# An antibody Fv series against a bacterial carrier domain-containing protein

The binder covered a surface of helices and loops on a bacterial carrier domain-containing protein. In this patch, nonpolar side chains, including leucine, methionine and valine, lay beside lysines, an arginine and a few acidic and polar residues. All structures and outcomes described here came from computational predictions of the interface, and none was measured.

Target sequence: MTNEEITGKVQEIFRDVFQAPELVINPEMTANDVDKWDSLTHLTMIARVEEAFGFRFKLKEMVKMKNVGDMLIIINEKVNA

Starting Fv: VH: QVQLQESGPGLVKPSETLSLTCTVSGFIDKDDQLHWVRQAPGKGLEWLGVIDGEGDTDYNTPFTSRLTISVDTSKNQFSLKLSSVTAADTAVYYCARSEDLAAAHWGQGTLVTVSS VL: EIVLTQSPDFQSVTPKEKVTITCRASQSVGFSLHWYQQKPDQSPKLLIKHASLLQSGIPSRFSGSGSGTDFTLTINSLEAEDAATYYCQQLVDLPSTFGQGTKLEIK

Modelled complex:
């Protein structure tokens, strides 16, 4: 699975969960950059990512996740391993 | 019903190894996050470490040289060994399991006393 | 290591009152702040996960708020059974840490 495919799937999840249909994700993006990104939508987004890519995040992966870029790297590692 | 239960000796001599087992009802998934937390009498909660179902661990910094956490998914158990104990290691020891990245399920706790 | 400082350490409260407990983190923990209740001789019980999400089975009089470094647990109308010690925990960085605890007693 390519980085473009991963980015595209994550972007669609973000648009849906955060009610932001024109959102374009970038590697530096955090919750501070997205208006409707709160505790509930964060858990919803994580669950949607886990479902879409067929894995669950480990605690160590979650603690390293500071931005969307870190998330994309972890997804790549989990899907292409 | 009860999701987790701690077991092991309630009395350990100084300089020896404290050894505890947590039995998890149901099964341990490879991505489960399983914690040990302790509480000295009259004190607050102290996180000791975490292990997942694949055996990947992280330990609280003061314990890295003395603490070993392990998992046996075939027995639905994970364990704690703390070497070279002193009276300062007297505490109630809890095991816990994460749900949604928070420790949602806790054992009853077991008191371990370090005494001659 | 992220230090969590709770306030107050102790509070004597009257039933039906609104109670507020704070937790301040030494650096940002985002939403990854959880609240636990511990009654005497019992294990901790998760109340609020991820700053504001009520755990299943917890009464709606409990609520949480905050993000980043400043967090609040609120008990809207205190019941006698809410006498306990309350802890915040962060799990955004390892090692995970707990606040020092806030003990609530009934007047």
């Amino acid at each position: 699975m390519t980085n473009e495919e991963i980015t595209g799937k994550v972007q669609e999840i973000f648009r849906d969960v955060f009610q932001a249909p024109e959102l374009v994700i970038n590697p530096e993006m955090t919750a501070n950059d997205v208006d409707k990104w709160d505790s509930l939508t964060h858990l919803t987004m994580i669950a949607r990512v886990e479902e879409a890519f067929g894995f669950r995040f480990k605690l160590k992966e979650m603690v390293k996740m500071k931005n969307v870029g870190d998330m994309l790297i972890i997804i790549n590692e989990k899907v292409n391993a | 019903q009860v999701q987790l239960q701690e077991s092991g000796p309630g009395l350990v001599k100084p300089s020896e190894t404290l050894s505890l087992t947590c039995t998890v009802s149901g099964f341990i998934d490879k991505d489960d996050q399983l914690h040990w937390v302790r509480q000295a009498p009259g004190k607050g909660l102290e996180w000791l470490g975490v292990i997942d179902g694949e055996g990947d661990t992280d330990y609280n910094t003061p314990f890295t040289s003395r603490l070993t956490i392990s998992v046996d998914t075939s027995k639905n158990q994970f364990s704690l060994k703390l070497s070279s104990v002193t009276a300062a290691d007297t505490a109630v020891y809890y095991c816990a399991r994460s749900e949604d990245l928070a420790a949602a399920h806790w054992g009853q706790g077991t008191l371990v006393t370090v005494s001659s | 290591e992220i230090v969590l400082t709770q306030s107050p350490d102790f509070q004597s409260v009257t039933p039906k009152e609104k109670v507020t407990i704070t937790c301040r983190a030494s650096q940002s923990v985002g939403f990854s702040l959880h609240w636990y209740q511990q009654k005497p001789d019992q294990s901790p019980k998760l109340l609020i996960k991820h700053a504001s999400l009520l755990q299943s089975g917890i009464p709606s009089r409990f609520s949480g708020s905050g993000s980043g470094t400043d967090f609040t647990l609120t008990i809207n109308s205190l019941e006698a059974e809410d006498a306990a010690t309350y802890y915040c925990q962060q799990l955004v960085d390892l090692p995970s840490t707990f606040g020092q605890g806030t003990k609530l007693e009934i007047k």

Binder residues carry the prefix H: for the heavy chain or L: for the light chain, and target residues have no prefix. Numbering is sequential along each chain and follows no antibody scheme. Each candidate was made from, and compared with, the best design at that point, called the parent.

## 1. L:V92→Y

Predicted affinity rose sharply with L:V92→Y in CDR-L3. The valine had only grazed V63, whereas the tyrosine lay against K66 and formed a hydrogen bond to it through the binder's backbone. The new link to K66 probably accounted for the gain, although this edit alone could not separate the contribution of the ring from that of the backbone. The candidate became the parent.

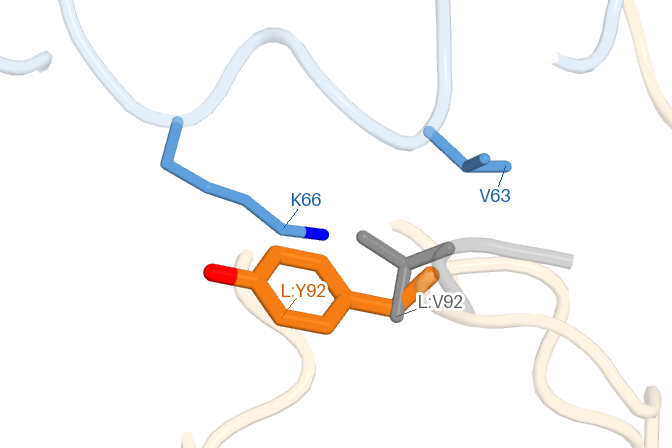
The L:V92→Y edit, with the old side chain in gray, the new one in orange and target residues V63 and K66 in blue. Throughout, dashed lines are the polar contacts of just the one model drawn; the description keeps to bonds found in a majority of the models.

## 2. H:L101→W

The CDR-H3 edit H:L101→W was computed to be favorable. Leucine had contacted only M62, while tryptophan kept that contact and also reached F57, K58 and L59. A broad aromatic side chain probably covered this largely nonpolar part of the target more fully than leucine could. The edit was carried forward.

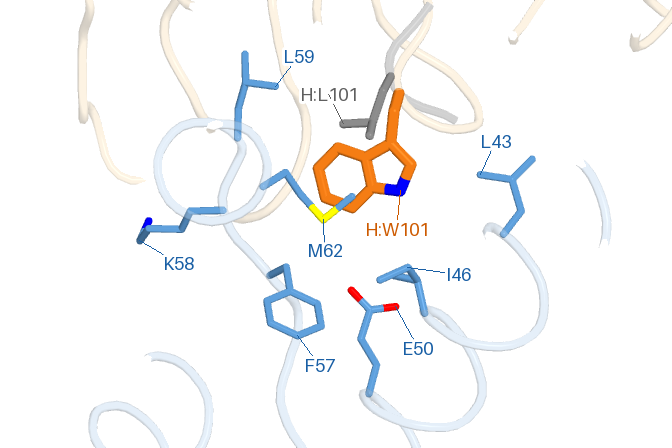
H:L101→W among target residues L43, I46, E50, F57, K58, L59 and M62.

## 3. H:T57→P

Predicted binding was essentially unchanged by H:T57→P in CDR-H2. This position hydrogen-bonded to K60 through its backbone, and proline preserved the bond, which suggested that the threonine side chain mattered little. Elsewhere, H:D58 gained a salt bridge with K60 and L:S52 a hydrogen bond to S39, without a net benefit. The parent was retained.

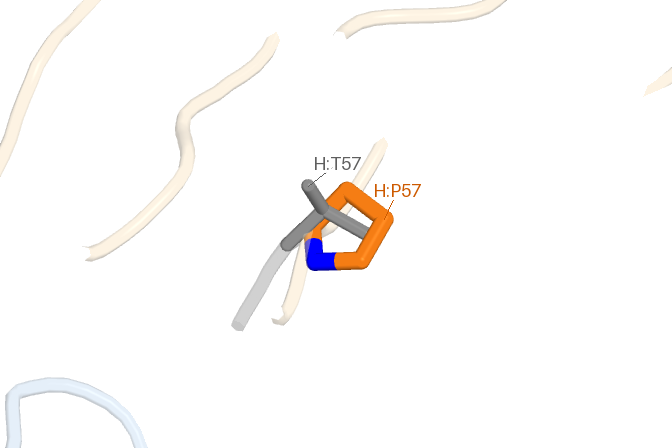
The H:T57→P site, with no target residue near enough to be drawn.

## 4. L:L91→P

L:L91→P in CDR-L3 was predicted to destabilize the complex severely. Leucine had rested against L59, but proline lost that contact and only brushed V63. New contacts from L:S52 to S39 and from L:L53 to L43 did not compensate. The likely cost was the loss of nonpolar cover for L59, and proline may also have distorted the loop. The edit was dropped.

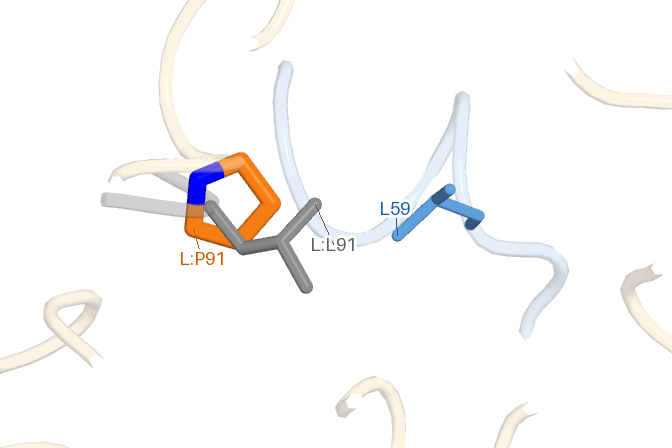
L:L91→P beside target residue L59.

## 5. H:D56→A, L:A51→L, L:S52→R and L:Y92→F

Predicted affinity fell when H:D56→A, L:A51→L, L:S52→R and L:Y92→F were combined. Alanine at H:56 gave up both the packing and the salt bridge with K60. L:F92 still lay against K66 but lacked the backbone hydrogen bond. In CDR-L2, L:R52 formed a salt bridge with D38, L:L51 made no lasting contact, and the neighboring L:L53 lost touch with S39. The losses at the lysines plausibly outweighed the gains, though no single edit could be blamed. None was kept.

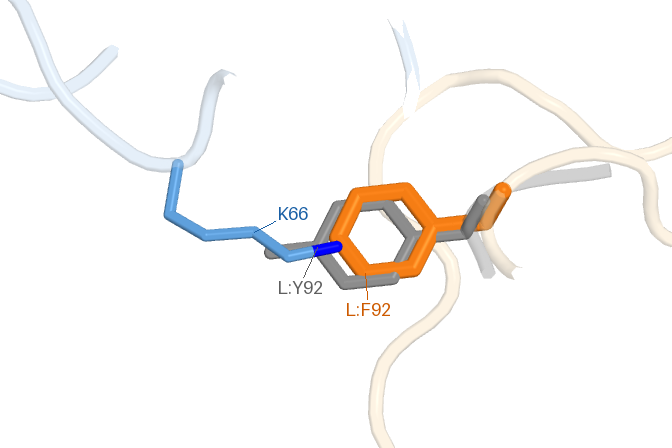
L:Y92→F next to target residue K66.

## 6. H:D29→R, H:Q33→D, H:T57→P and H:W101→F

Together, H:D29→R, H:Q33→D, H:T57→P and H:W101→F improved predicted binding. In CDR-H1, H:D33 kept the glutamine's contact with L59, added one with K58 and hydrogen-bonded to the L59 backbone. H:F101 retained F57 and M62, released K58 and L59, and reached I46. H:P57 preserved the backbone bond to K60, and the adjacent H:D58 gained a salt bridge with that lysine. H:R29 brought a positive charge near R56, an arrangement that is normally repulsive.

A short acidic side chain able to accept a backbone hydrogen bond beside K58 was a plausible source of the gain, but its effect was not isolated. All four edits passed into the new parent.

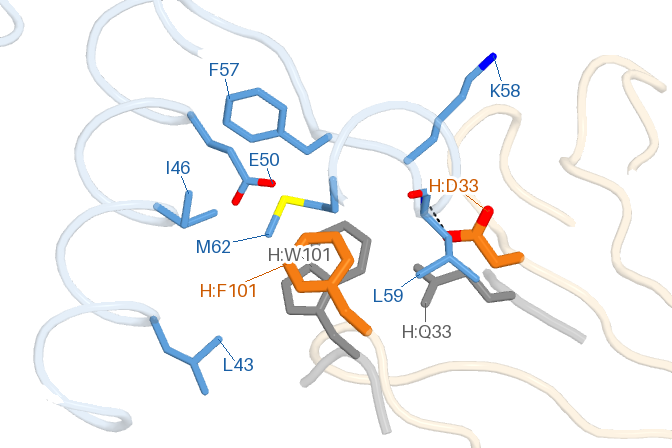
H:W101→F and H:Q33→D with target residues including I46, F57, K58, L59 and M62.

## 7. H:D33→F, H:D52→Y, H:F101→V and L:Y92→I

The set H:D33→F, H:D52→Y, H:F101→V and L:Y92→I was computed to be highly unfavorable. The binder could not be placed reliably on the target, so its new contacts were unknown. In the parent, these positions had supplied the hydrogen bond to the L59 backbone, a salt bridge with K58, aromatic packing around F57 and the link to K66. Disturbing them all at once may have left too little to define a binding orientation. The candidate was discarded.

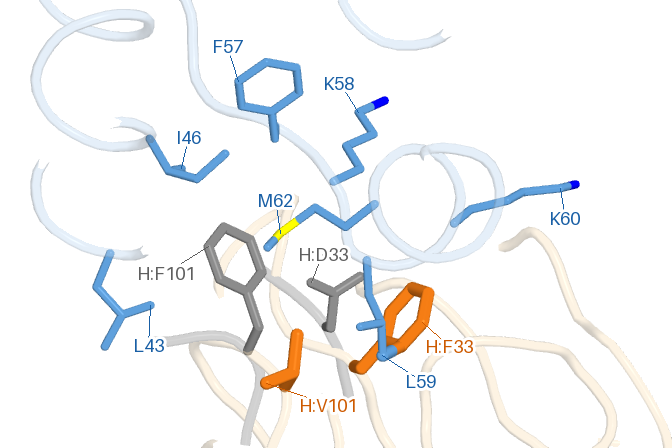
H:F101→V and H:D33→F, shown with target residues L43, I46, F57, K58, L59, K60 and M62.

## 8. H:D31→L

H:D31→L in CDR-H1 was predicted to be harmful. Aspartate had contacted R56, and leucine touched both R56 and K58. Nearby, H:D33 lost its contact with K58, and H:F101 shifted from I46 toward K58 and L59. A negative charge probably suited this basic stretch better than a nonpolar side chain did, even one that touched more of it. The parent kept its aspartate.

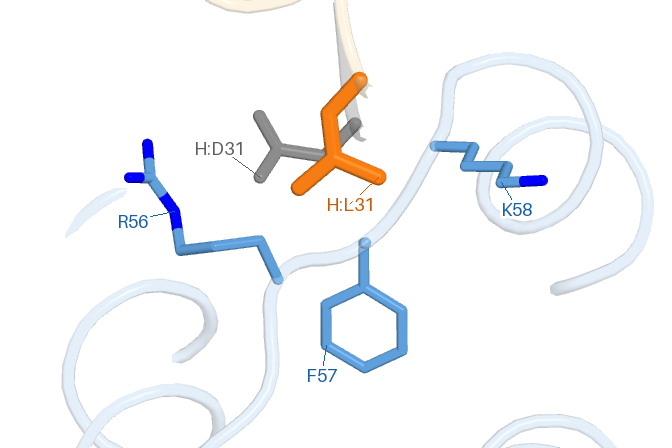
H:D31→L alongside target residues R56, F57 and K58.

## 9. H:D56→N, L:S52→G, L:Y92→I and L:L94→V

Predicted binding was greatly reduced by H:D56→N, L:S52→G, L:Y92→I and L:L94→V. The neutral H:N56 lost the salt bridge with K60, and the backbone bond from H:P57 to that lysine also disappeared. L:I92 left K66 and only skimmed V63, much as the starting valine had, while L:D93 lost its salt bridge with K66. The shorter L:V94 no longer reached V63, and L:G52 gave up a marginal contact with S39. Loosening the hold on K60, V63 and K66 together probably explained the size of the drop. The edits were not retained.

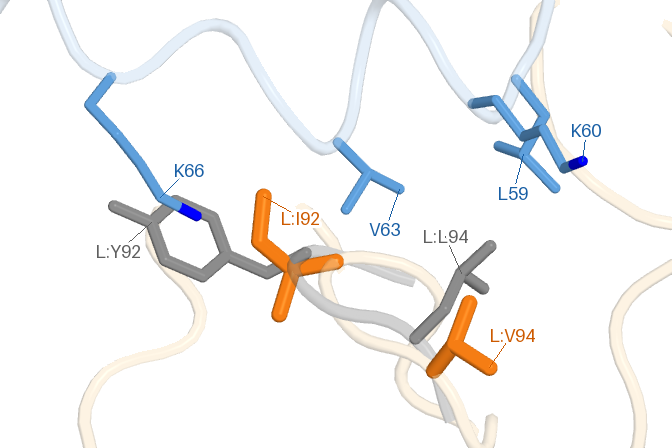
L:Y92→I and L:L94→V near target residues L59, K60, V63 and K66.

## 10. H:D33→E, L:L91→K, L:Y92→L and L:L94→Y

With H:D33→E, L:L91→K, L:Y92→L and L:L94→Y, predicted affinity fell steeply. No dependable bound arrangement emerged, so any explanation rested on the parent's contacts. Lysine introduced a charge where leucine had met L59, glutamate lengthened the side chain bonded to the L59 backbone, and tyrosine added bulk beside V63. The link from L:92 to K66 may also have suffered. These possibilities could not be separated, and the parent stayed in place.

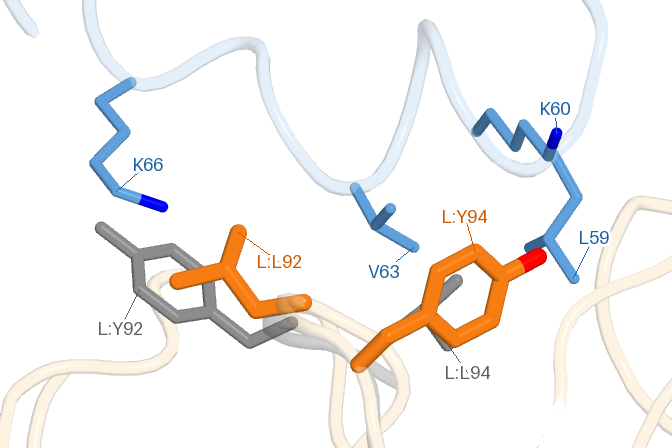
L:L94→Y and L:Y92→L, shown with target residues L59, K60, V63 and K66.

## 11. H:R29→D, H:L34→F, H:F101→W and L:F31→L

The combination of H:R29→D, H:L34→F, H:F101→W and L:F31→L was computed to be roughly neutral. H:D29 replaced the like-charge pairing at R56 with a salt bridge, and H:D32 and H:D31 formed others with R56 and K58, respectively. H:W101 extended its packing to L43, E50 and L59 and hydrogen-bonded to the F57 backbone. H:F34, like the leucine before it, did not engage the target.

In CDR-L1, however, L:L31 held only D38 and S39, whereas phenylalanine had also covered A31 and W37. That loss may have offset the heavy-chain gains, or the added contacts may have been worth little. The parent was not replaced.

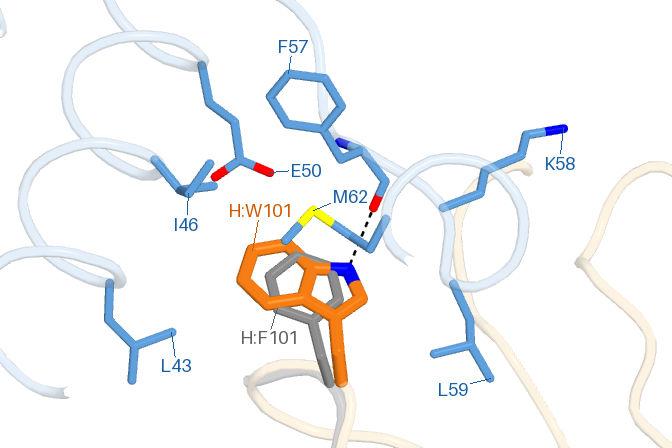
H:F101→W amid target residues L43, I46, E50, F57, K58, L59 and M62.

## 12. H:D100→F

H:D100→F in CDR-H3 left predicted affinity about where it was. Aspartate had sat against L43, and the larger phenylalanine made only glancing contact with it. A nonpolar ring could in principle pair well with leucine, but here it added no packing, and the position appeared to contribute little. The edit was not adopted.

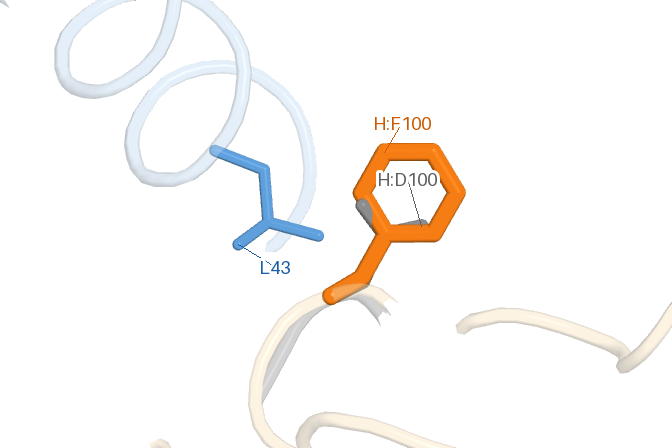
H:D100→F beside target residue L43.

## 13. L:Y92→G

L:Y92→G was predicted to be harmless, though no better than the parent. Glycine lost the packing against K66 but kept the backbone hydrogen bond to it. The salt bridge from L:D93 to K66 also disappeared without evident cost.

The large gain in candidate 1 therefore probably owed more to the backbone bond, or to the removal of valine, than to the tyrosine ring. Valine and isoleucine branch close to the backbone and may have disfavored the required conformation, although the bond was also absent with phenylalanine in candidate 5. Tyrosine remained in the parent.

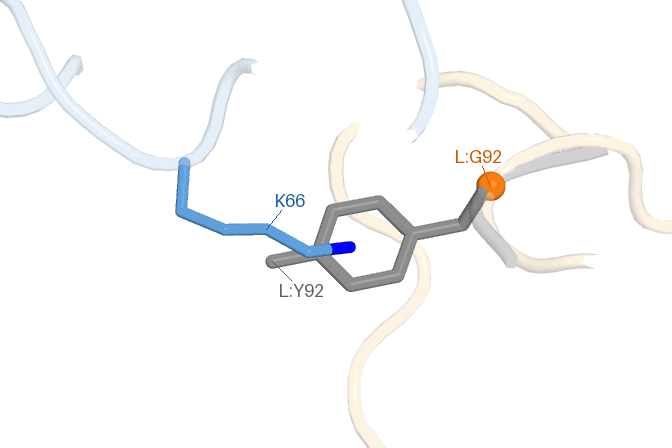
L:Y92→G next to target residue K66.

## 14. L:L91→F

No appreciable change in predicted binding followed L:L91→F. Phenylalanine met L59 as leucine had, and H:F101 also came into contact with that residue. Set against the proline in candidate 4, this suggested that the position needed a nonpolar side chain long enough to reach L59, whether aliphatic or aromatic. Leucine was kept.

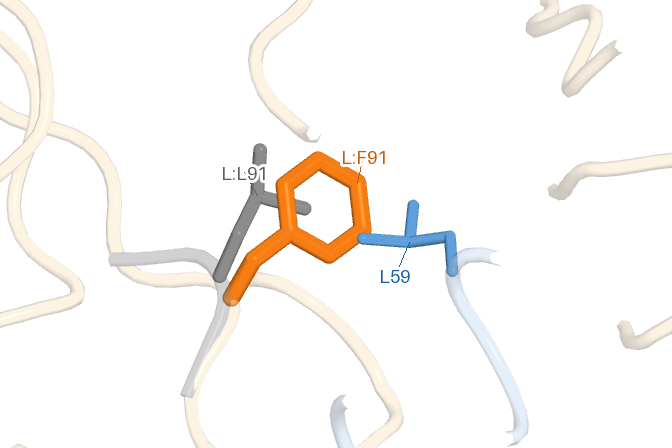
L:L91→F with target residue L59.

## 15. H:F101→Y

H:F101→Y was predicted neither to stabilize nor to destabilize the complex. Tyrosine preserved the contacts with I46, F57 and M62 and added hydrogen bonds to E50 and the F57 backbone. A hydroxyl group must shed water to enter an interface, so the new bonds may only have repaid that cost. The parent kept phenylalanine.

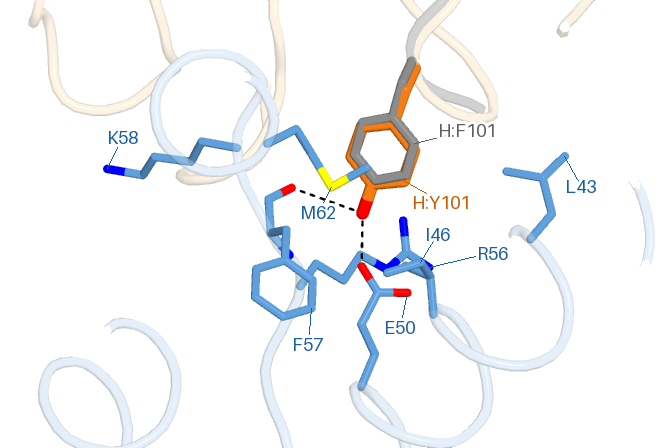
H:F101→Y among target residues including I46, E50, F57 and M62.

## 16. H:D58→Y, H:F101→K, L:F31→R and L:L91→D

The edits H:D58→Y, H:F101→K, L:F31→R and L:L91→D were jointly predicted to be very harmful. H:Y58 still touched K60 but could not form the salt bridge. H:K101 paired with E50, bonded to the F57 backbone and retained M62, yet lost the packing against I46 and F57. L:R31 no longer covered A31 or W37, and L:D91 set a carboxylate against the nonpolar L59. Placing charges at hydrophobic contacts probably cost more than the new polar bonds returned, although the share of each edit was unknown. None was carried forward.

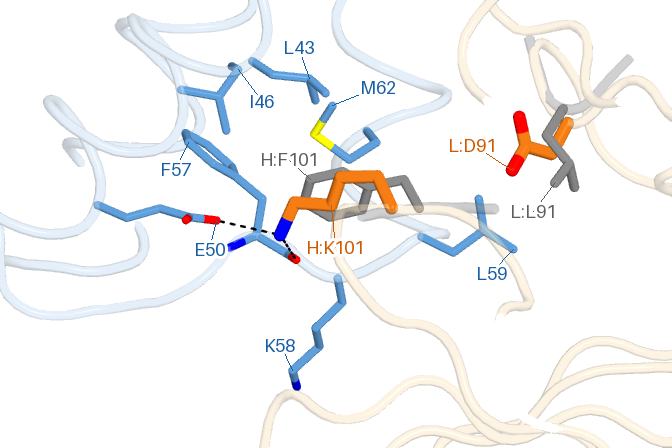
H:F101→K and L:L91→D with target residues including I46, E50, F57, L59 and M62.

## The best design and the features the predictions favored

Candidate 6 was the best design overall, with a confidently modelled interface and much higher predicted affinity than the starting Fv. It differed from the start by H:D29→R, H:Q33→D, H:T57→P, H:L101→F and L:V92→Y.

Final Fv: VH: QVQLQESGPGLVKPSETLSLTCTVSGFIRKDDDLHWVRQAPGKGLEWLGVIDGEGDPDYNTPFTSRLTISVDTSKNQFSLKLSSVTAADTAVYYCARSEDFAAAHWGQGTLVTVSS VL: EIVLTQSPDFQSVTPKEKVTITCRASQSVGFSLHWYQQKPDQSPKLLIKHASLLQSGIPSRFSGSGSGTDFTLTINSLEAEDAATYYCQQLYDLPSTFGQGTKLEIK

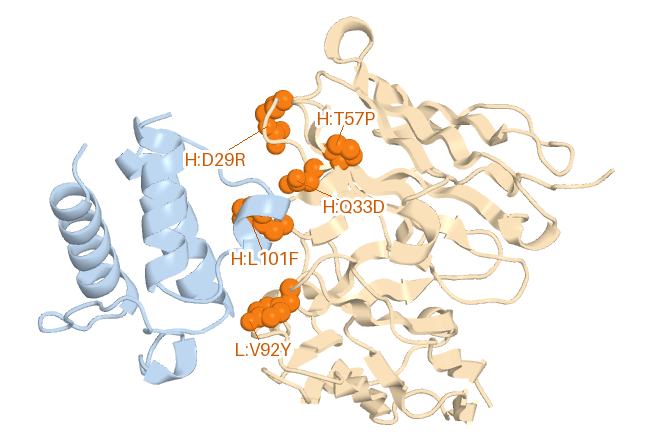
The whole final complex, with the target in pale blue, the binder in pale orange and the side chains that differ from the start as orange spheres.

The predictions favored nonpolar cover for the target's hydrophobic residues. At H:101 this meant an aromatic ring against F57 and M62, with phenylalanine, tyrosine and tryptophan all accommodated. At L:91 it meant leucine or phenylalanine against L59. The best design also kept L:F31 over A31 and W37 and L:L94 against V63, although neither position was edited alone.

Along the basic stretch of R56, K58 and K60, the predictions favored acidic side chains. The evidence was direct for H:D31 and came only from combined edits for H:D33, H:D52, H:D56 and H:D58. At L:92, the preferred residues were those that allowed the backbone to hydrogen-bond to K66, as both tyrosine and glycine did. H:57 and H:100 tolerated the substitutions tried.

The predictions argued against proline at L:91, valine at L:92 and leucine at H:31. Less directly, they argued against removing the acids that faced K58 and K60 or placing charges at H:101 and L:91. Extra contacts alone did not reliably raise predicted affinity, and the favored designs were those that combined nonpolar packing around L59 and M62, acidic partners for the nearby basic residues and the backbone link to K66.